# Fitting a nanobody to a bacterial nucleotidyltransferase domain

This site on a bacterial nucleotidyltransferase domain-containing protein mixes greasy side chains with charged ones. A binder must cover the former while leaving the latter with polar partners or water. Every structure and binding outcome here is predicted by computer, not measured.

Target: MNIDELKKRLQPVFKKHNIEKVILFGSFARGEASRRSDIDLILVQNTKLRFLDRYDDVLPSFSRALPEWDVDLLIYTPAELKKISNRHFIRQALKEGKVLYESQ

Starting nanobody: QVQLVESGGGLVQAGGSLRLSCAASESLSNIYAVGWFRQAPGPEREFVATIKWSSGDTYYRNSVKGRFTISRDNAKNTVYLQMNNMKPEDTAVYYCAANLRSDRNNGEGDLYWGQGTQVTVSS

Here is the predicted structure of the unmutated complex.
């Protein structure tokens, strides 16, 4: 699995769920992933869903698009991401990560 | 208003089991859903599992499916996380979180969070 294939598989998921930005981080972003590695994603979702409903909204679509992979999702709205952008882990993920998707 | 208290954390050997509890205050008739999250040293909290209060519908992150089970006891206003076949990678502080029915657009900051309970899996 390379990043371009990952982008292609996930594009329908991003449009379906009003996702405006996706950042890949962790071992996949560093090019160090093995077959057992998780795919780590920050999803910026433009939504009014309750925080916990975001997970059951998107997880079935991710499982269908990537049935062979474990996906770790961090799901925030744009406003929430701004509020937490100073957290050390979020700053590191934003710096080392690769933008897989950004809507226009 | 709502207070959540986690319990059941501790030290367990790899392959072992633990059961976490998340007990809520007496205003639980207003609970829409409860989730479990965990935070290993350094990284942010990651989603583990959620349960809808009324329907009992459950959702899990892939890496815990088949090993962890979230459940609820409506009479006790308590949510459980049964963790079986535990691995060192499950070591984290586990938090429960609740959405209320009265607020349909809660963000992460609008959730009611417990204080956390430490789970340590040794080899």
């Amino acid at each position: 699995m390379n990043i371009d294939e990952l982008k292609k598989r996930l594009q329908p998921v991003f449009k379906k769920h009003n996702i405006e930005k996706v950042i890949l981080f962790g071992s996949f972003a560093r090019g160090e992933a093995s077959r057992r590695s998780d795919i780590d994603l920050i999803l910026v979702q433009n939504t009014k869903l309750r925080f916990l409903d975001r997970y059951d909204d998107v997880l079935p679509s991710f499982s269908r698009a990537l049935p062979e992979w474990d996906v770790d999702l961090l799901i925030y709205t744009p406003a929430e991401l701004k509020k937490i952008s100073n957290r050390h882990f979020i700053r590191q993920a934003l710096k080392e990560g690769k933008v897989l998707y950004e809507s226009q | 208003q709502v207070q959540l208290v986690e319990s059941g954390g501790g030290l367990v050997q790899a392959g072992g089991s633990l059961r976490l509890s998340c007990a809520a205050s007496e205003s639980l008739s207003n609970i829409y859903a409860v989730g479990w999250f965990r935070q290993a040293p350094g990284p942010e909290r990651e989603f583990v599992a959620t349960i809808k209060w009324s329907s009992g519908d459950t959702y899990y992150r892939n890496s815990v499916k088949g090993r962890f089970t979230i459940s609820r006891d409506n009479a006790k206003n308590t949510v459980y996380l049964q963790m079986n076949n535990m691995k060192p990678e499950d070591t984290a502080v586990y938090y429960c979180a609740a959405n209320l029915r009265s607020d349909r657009n809660n963000g992460e900051g609008d959730l009611y969070w417990g204080q956390g309970t430490q789970v340590t899996v040794s080899s």

Numbering is sequential along each chain and follows no antibody scheme. Mutations are always in the nanobody, and each design is built on, and compared with, the running best.

## N99L and E108L

In CDR3, Asn99 hydrogen-bonds to the target's Leu52 backbone, and Glu108 rests on target Phe51. What happens when both become leucine?

The design ranks lower, with no reliable pose. Losing the Asn99 hydrogen bond may outweigh any extra hydrophobic contact.

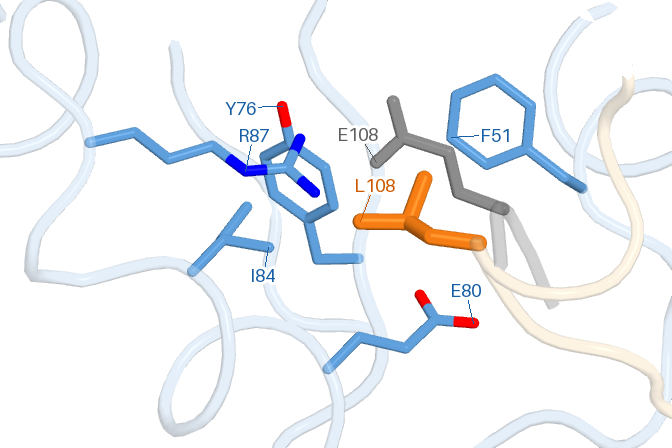
E108L near target Phe51, Tyr76 and Arg87, with the old side chain gray, the new one orange and target residues blue. Each close-up shows one of several predicted models, with close polar atoms joined by dashes; the text goes by what most predictions agree on, which may be fewer bonds.

## K52R and R104E

Lys52 in CDR2 forms salt bridges with target Asp53 and Asp56, while Arg104 in CDR3 grazes target Lys48. Do arginine and glutamate change anything?

The ranking holds about level, so neither is kept. Arg52 makes the same bridges, suggesting that either cation serves, and Glu104 finds no lasting partner.

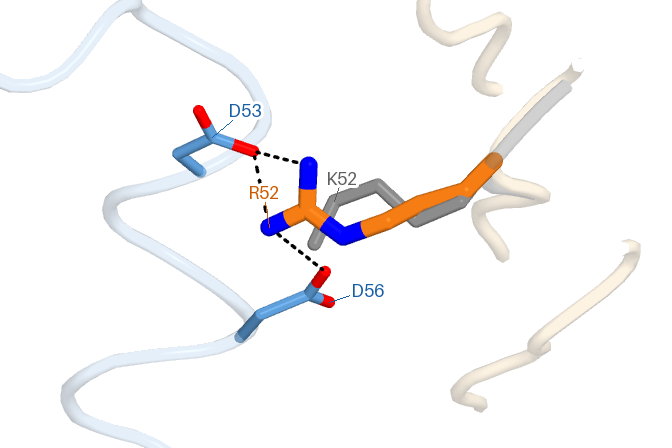
K52R with target Asp53 and Asp56.

## Y59F and N105G

Tyr59 in CDR2 lies against target Asp56, and Asn105 in CDR3 brushes target Lys48. What does trimming both do?

This design ranks higher and becomes the running best. Phe59 also reaches target Pro60, and the Gly105 backbone hydrogen-bonds to target Arg54. Either could explain the gain.

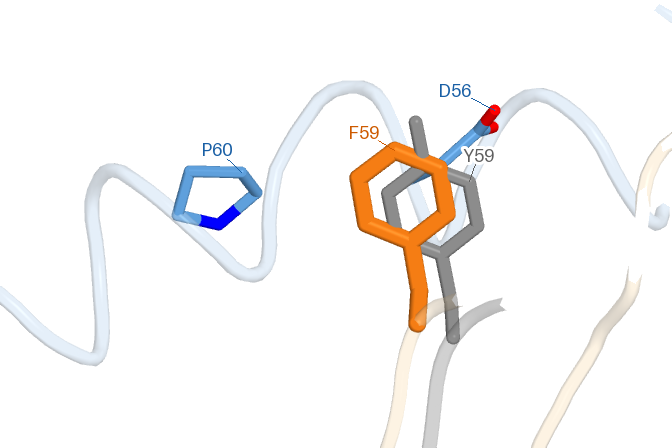
Y59F with target Asp56 and Pro60.

## F59G and L111D

Phe59 covers target Asp56 and Pro60, and Leu111 in CDR3 sits on target Phe51 and Leu52. How do glycine and aspartate fare?

They rank far lower, and no dependable pose emerges. Removing one side chain and charging another probably weakens both contact patches.

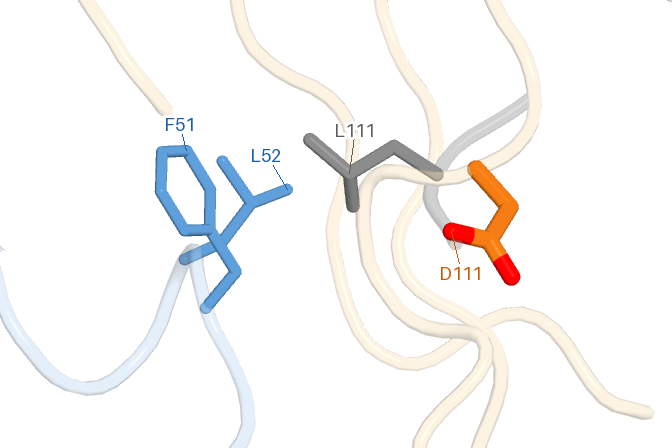
L111D, overlaid on the earlier design's pose, with target Phe51 and Leu52.

## G105S and L111D

Gly105 bonds through its backbone to target Arg54, and Leu111 contacts target Phe51 and Leu52. What if aspartate at 111 comes with serine at 105?

The pair ranks lower, and the pose shifts. Asp111 bonds to the target's Phe51 backbone but leaves Leu52, Ser105 has no steady contact, and nanobody Tyr32 and Lys52 lose their bonds to target Asp53. One new hydrogen bond seems poor compensation.

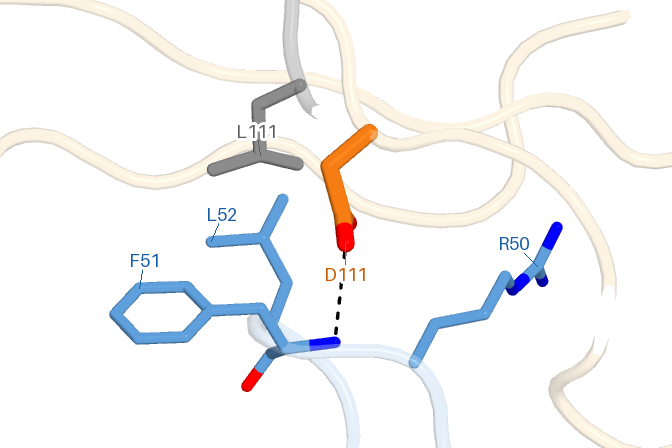
L111D with target Arg50, Phe51 and Leu52.

## G35S and L100Y

Gly35 in CDR1 and Leu100 in CDR3 only skim target Leu52 and Arg50, respectively. Is there room for larger residues?

The design ranks far lower and lacks a trustworthy pose. Such faint contacts explain little, though crowding or a reshaped loop is possible.

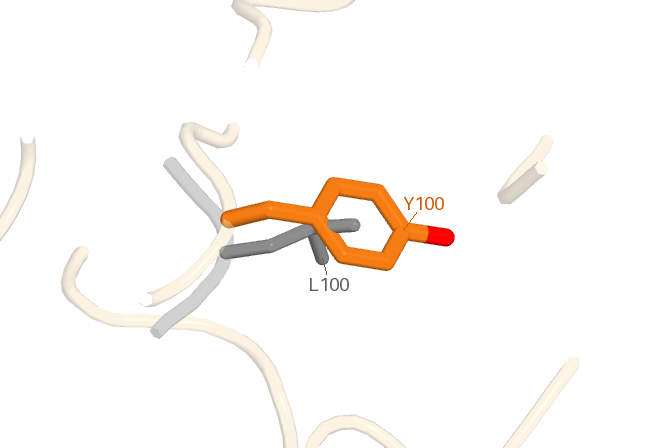
L100Y, with no target residue close enough to draw.

## F59N

Phe59 lays its ring against target Asp56 and Pro60. How does a small amide compare?

Asparagine ranks higher and joins the running best. It hydrogen-bonds to target Asp56 and touches target Leu59, while nanobody Thr50 gains its own bond to Asp56. This lone mutation suggests that the carboxylate prefers a hydrogen-bond donor to a nonpolar ring.

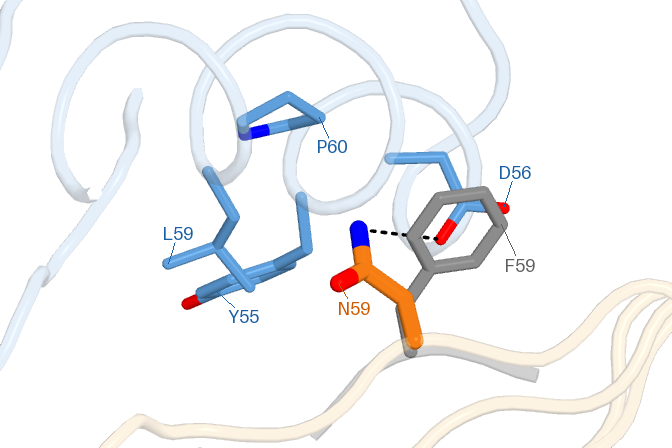
F59N with target Tyr55, Asp56, Leu59 and Pro60.

## N99P and L111P

Asn99 bonds to the target's Leu52 backbone, and Leu111 covers target Phe51 and Leu52. Can proline stand in for both?

The result ranks far lower. Pro99 touches target Leu52 without the hydrogen bond, and Pro111 retains only Phe51. Nanobody Arg101 and Asp103 lose their backbone bonds to target Arg50, hinting at a distorted CDR3.

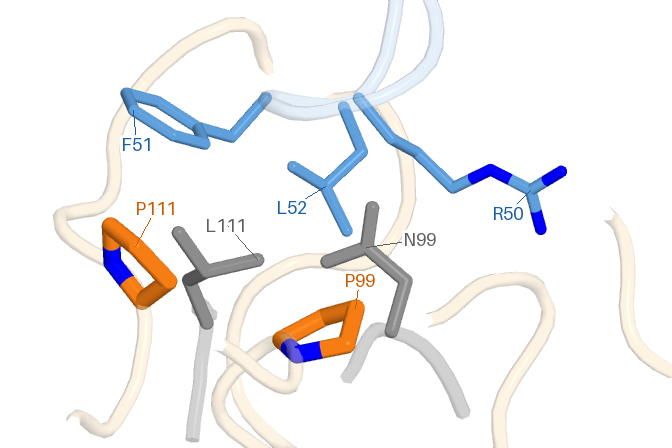
N99P and L111P with target Arg50, Phe51 and Leu52.

## A97I and E108V

In CDR3, Ala97 lies just within reach of target Leu52, and Glu108 leans on target Phe51. What do branched hydrophobic residues bring?

They rank far lower. Ile97 meets target Phe51 and Val108 meets target Tyr76, but framework Glu44 and Ser63 let go of target Leu74 and Asp70. Added bulk may pry the framework away.

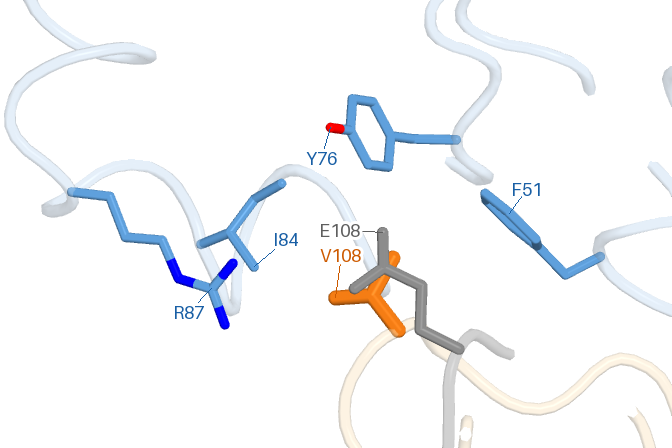
E108V with target Phe51, Tyr76, Ile84 and Arg87.

## L111P

Leu111 touches target Phe51 and Leu52. What does proline do here by itself?

The ranking is essentially unchanged, and leucine stays. Pro111 still covers target Phe51, which apparently suffices. The earlier double-proline loss therefore points to N99P, alone or in combination.

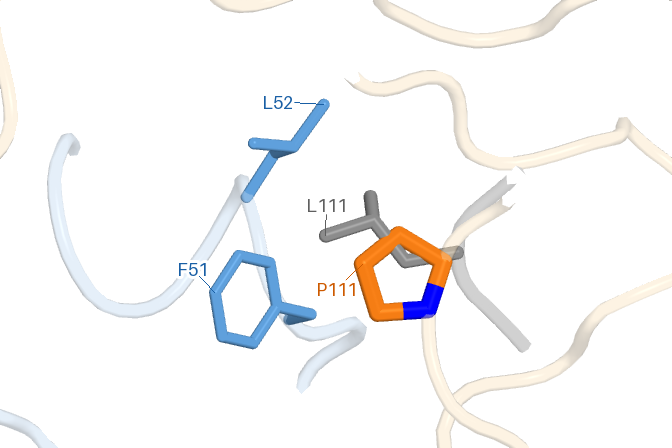
L111P with target Phe51 and Leu52.

## N106G and G107R

These CDR3 neighbors use their backbones, Asn106 bonding to target Arg54 and Gly107 to target Glu80. What follows from glycine at 106 and arginine at 107?

The design ranks lower. Gly106 keeps its bond, but Arg107 only grazes target Arg54 and Glu80. The turn may rely on glycine's flexibility at 107.

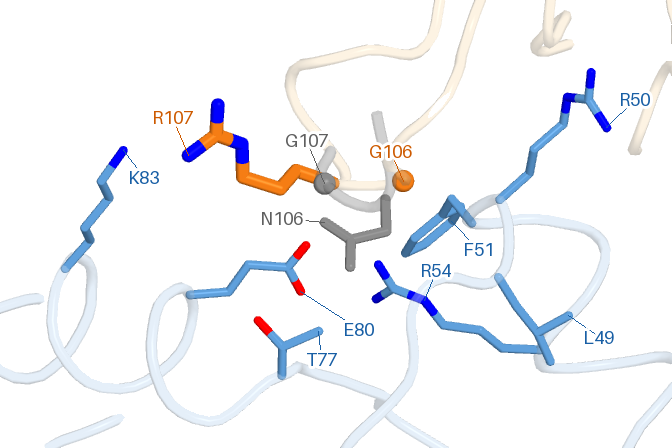
N106G and G107R with target Phe51, Arg54 and Glu80.

## N99E and G105N

Asn99 touches target Arg50 and bonds to the Leu52 backbone, while Gly105 now only brushes Arg50. How does glutamate fare at 99, with asparagine restored at 105?

The combination ranks higher, and both carry forward. Glu99 bonds to the backbones of target Phe51 and Leu52, whereas Asn105 has no steady contact. A longer hydrogen-bond acceptor at 99 is the likelier cause, though it is not tested alone.

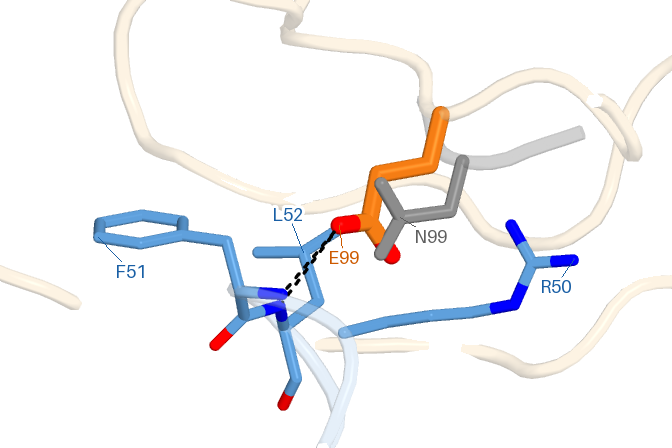
N99E with target Arg50, Phe51 and Leu52.

## R104E

Arg104 has no lasting contact with the target. Does reversing its charge matter?

The design ranks about the same and is set aside. Glu104 also goes unpartnered, so this position probably faces water.

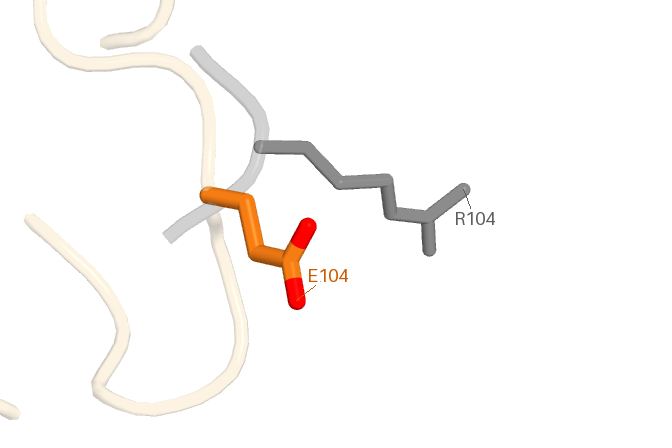
R104E, with no target residue near enough to show.

## G107V and L111K

Gly107 sits lightly beside target Phe51, Arg54 and Glu80, and Leu111 rests on Phe51. What do valine and lysine do there?

Together they rank lower. Val107 meets target Lys48 and Lys111 still touches Phe51, but nanobody Asn106 loses its backbone bond to Phe51. A side chain at 107 may again disturb the turn, although the lysine could contribute.

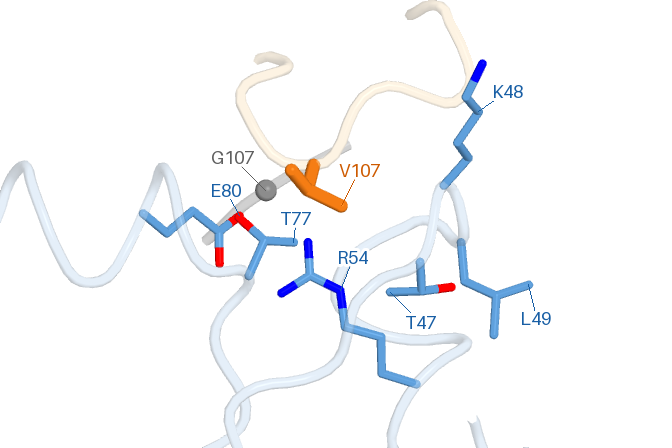
G107V, with the old binder overlaid on the new pose, near target Lys48, Arg54 and Glu80.

## G35I and L111S

Gly35 makes glancing contact with target Leu52, and Leu111 lies on target Phe51. What if the first grows and the second shrinks?

This design ranks far lower, without a credible pose. Isoleucine may crowd the interface, and serine may leave target Phe51 poorly covered.

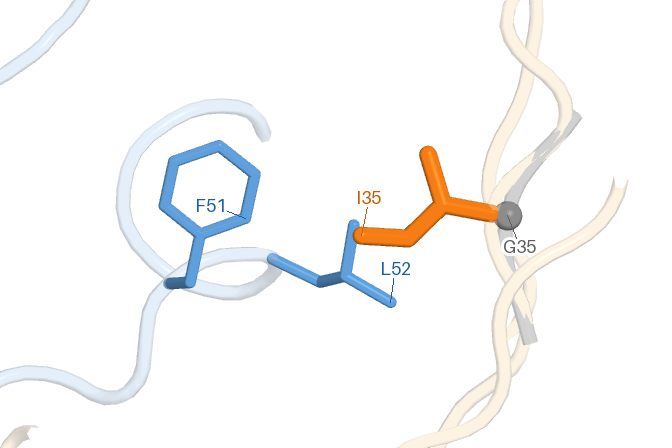
G35I, overlaid on the earlier design's pose, with target Phe51 and Leu52.

## N106P and G109E

In CDR3, Asn106 touches target Arg50 and bonds backbone to backbone with target Phe51, while Gly109 has no steady partner. How do proline and glutamate fit?

They rank higher, and both are kept. Pro106 preserves those contacts, and Glu109 forms a salt bridge with target Arg87. A stiffer loop, the new charge pair or both may be responsible.

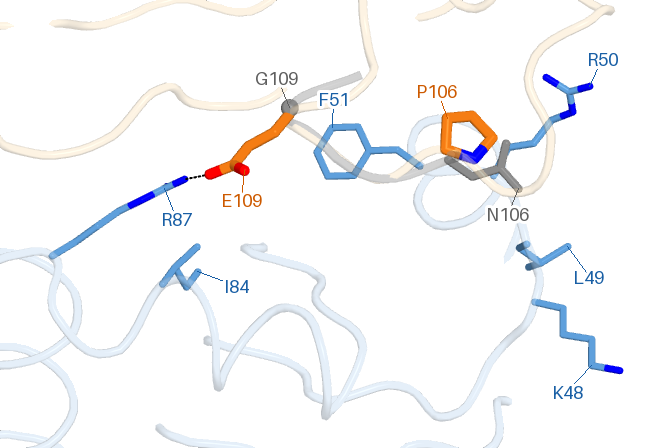
N106P and G109E with target Arg50, Phe51 and Arg87.

## What this target wants

That last design is the overall best. It carries Y59N, N99E, N106P and G109E, ranks far higher than the start and has a confidently predicted interface.

Final nanobody: QVQLVESGGGLVQAGGSLRLSCAASESLSNIYAVGWFRQAPGPEREFVATIKWSSGDTNYRNSVKGRFTISRDNAKNTVYLQMNNMKPEDTAVYYCAAELRSDRNPGEEDLYWGQGTQVTVSS

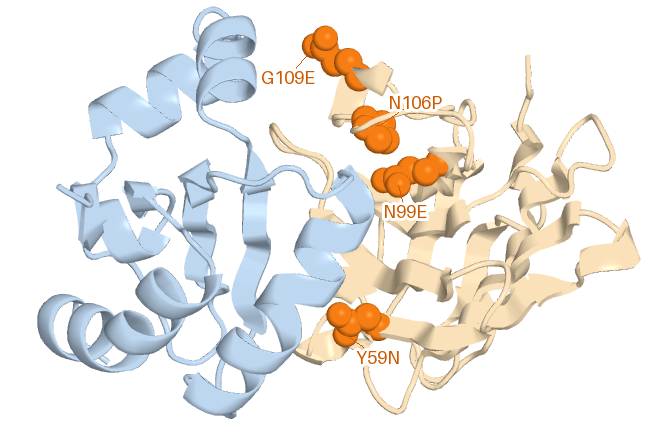
The final complex, with the target pale blue, the nanobody pale orange and side chains that differ from the start as orange spheres.

The predictions favor nonpolar cover for the target's Phe51, Leu52, Tyr55 and Leu59, supplied by nanobody Phe37, Phe47 and Leu111, with proline tolerated at 111. Around that patch, they favor matched polar groups: a cation at 52 for target Asp53 and Asp56, asparagine at 59 for Asp56, glutamate at 99 for Arg50 and the Phe51–Leu52 backbone, and glutamates at 108 and 109 for Arg87. CDR3 should keep its backbone bonds to target Arg50 and Phe51, which proline at 106 allows, while charge at 104 matters little.

They disfavor replacing the glycines at 35 and 107, putting nonpolar residues at 99 or 108, and putting polar or charged ones at 111. These cautions all come from paired mutations, so each is an inference.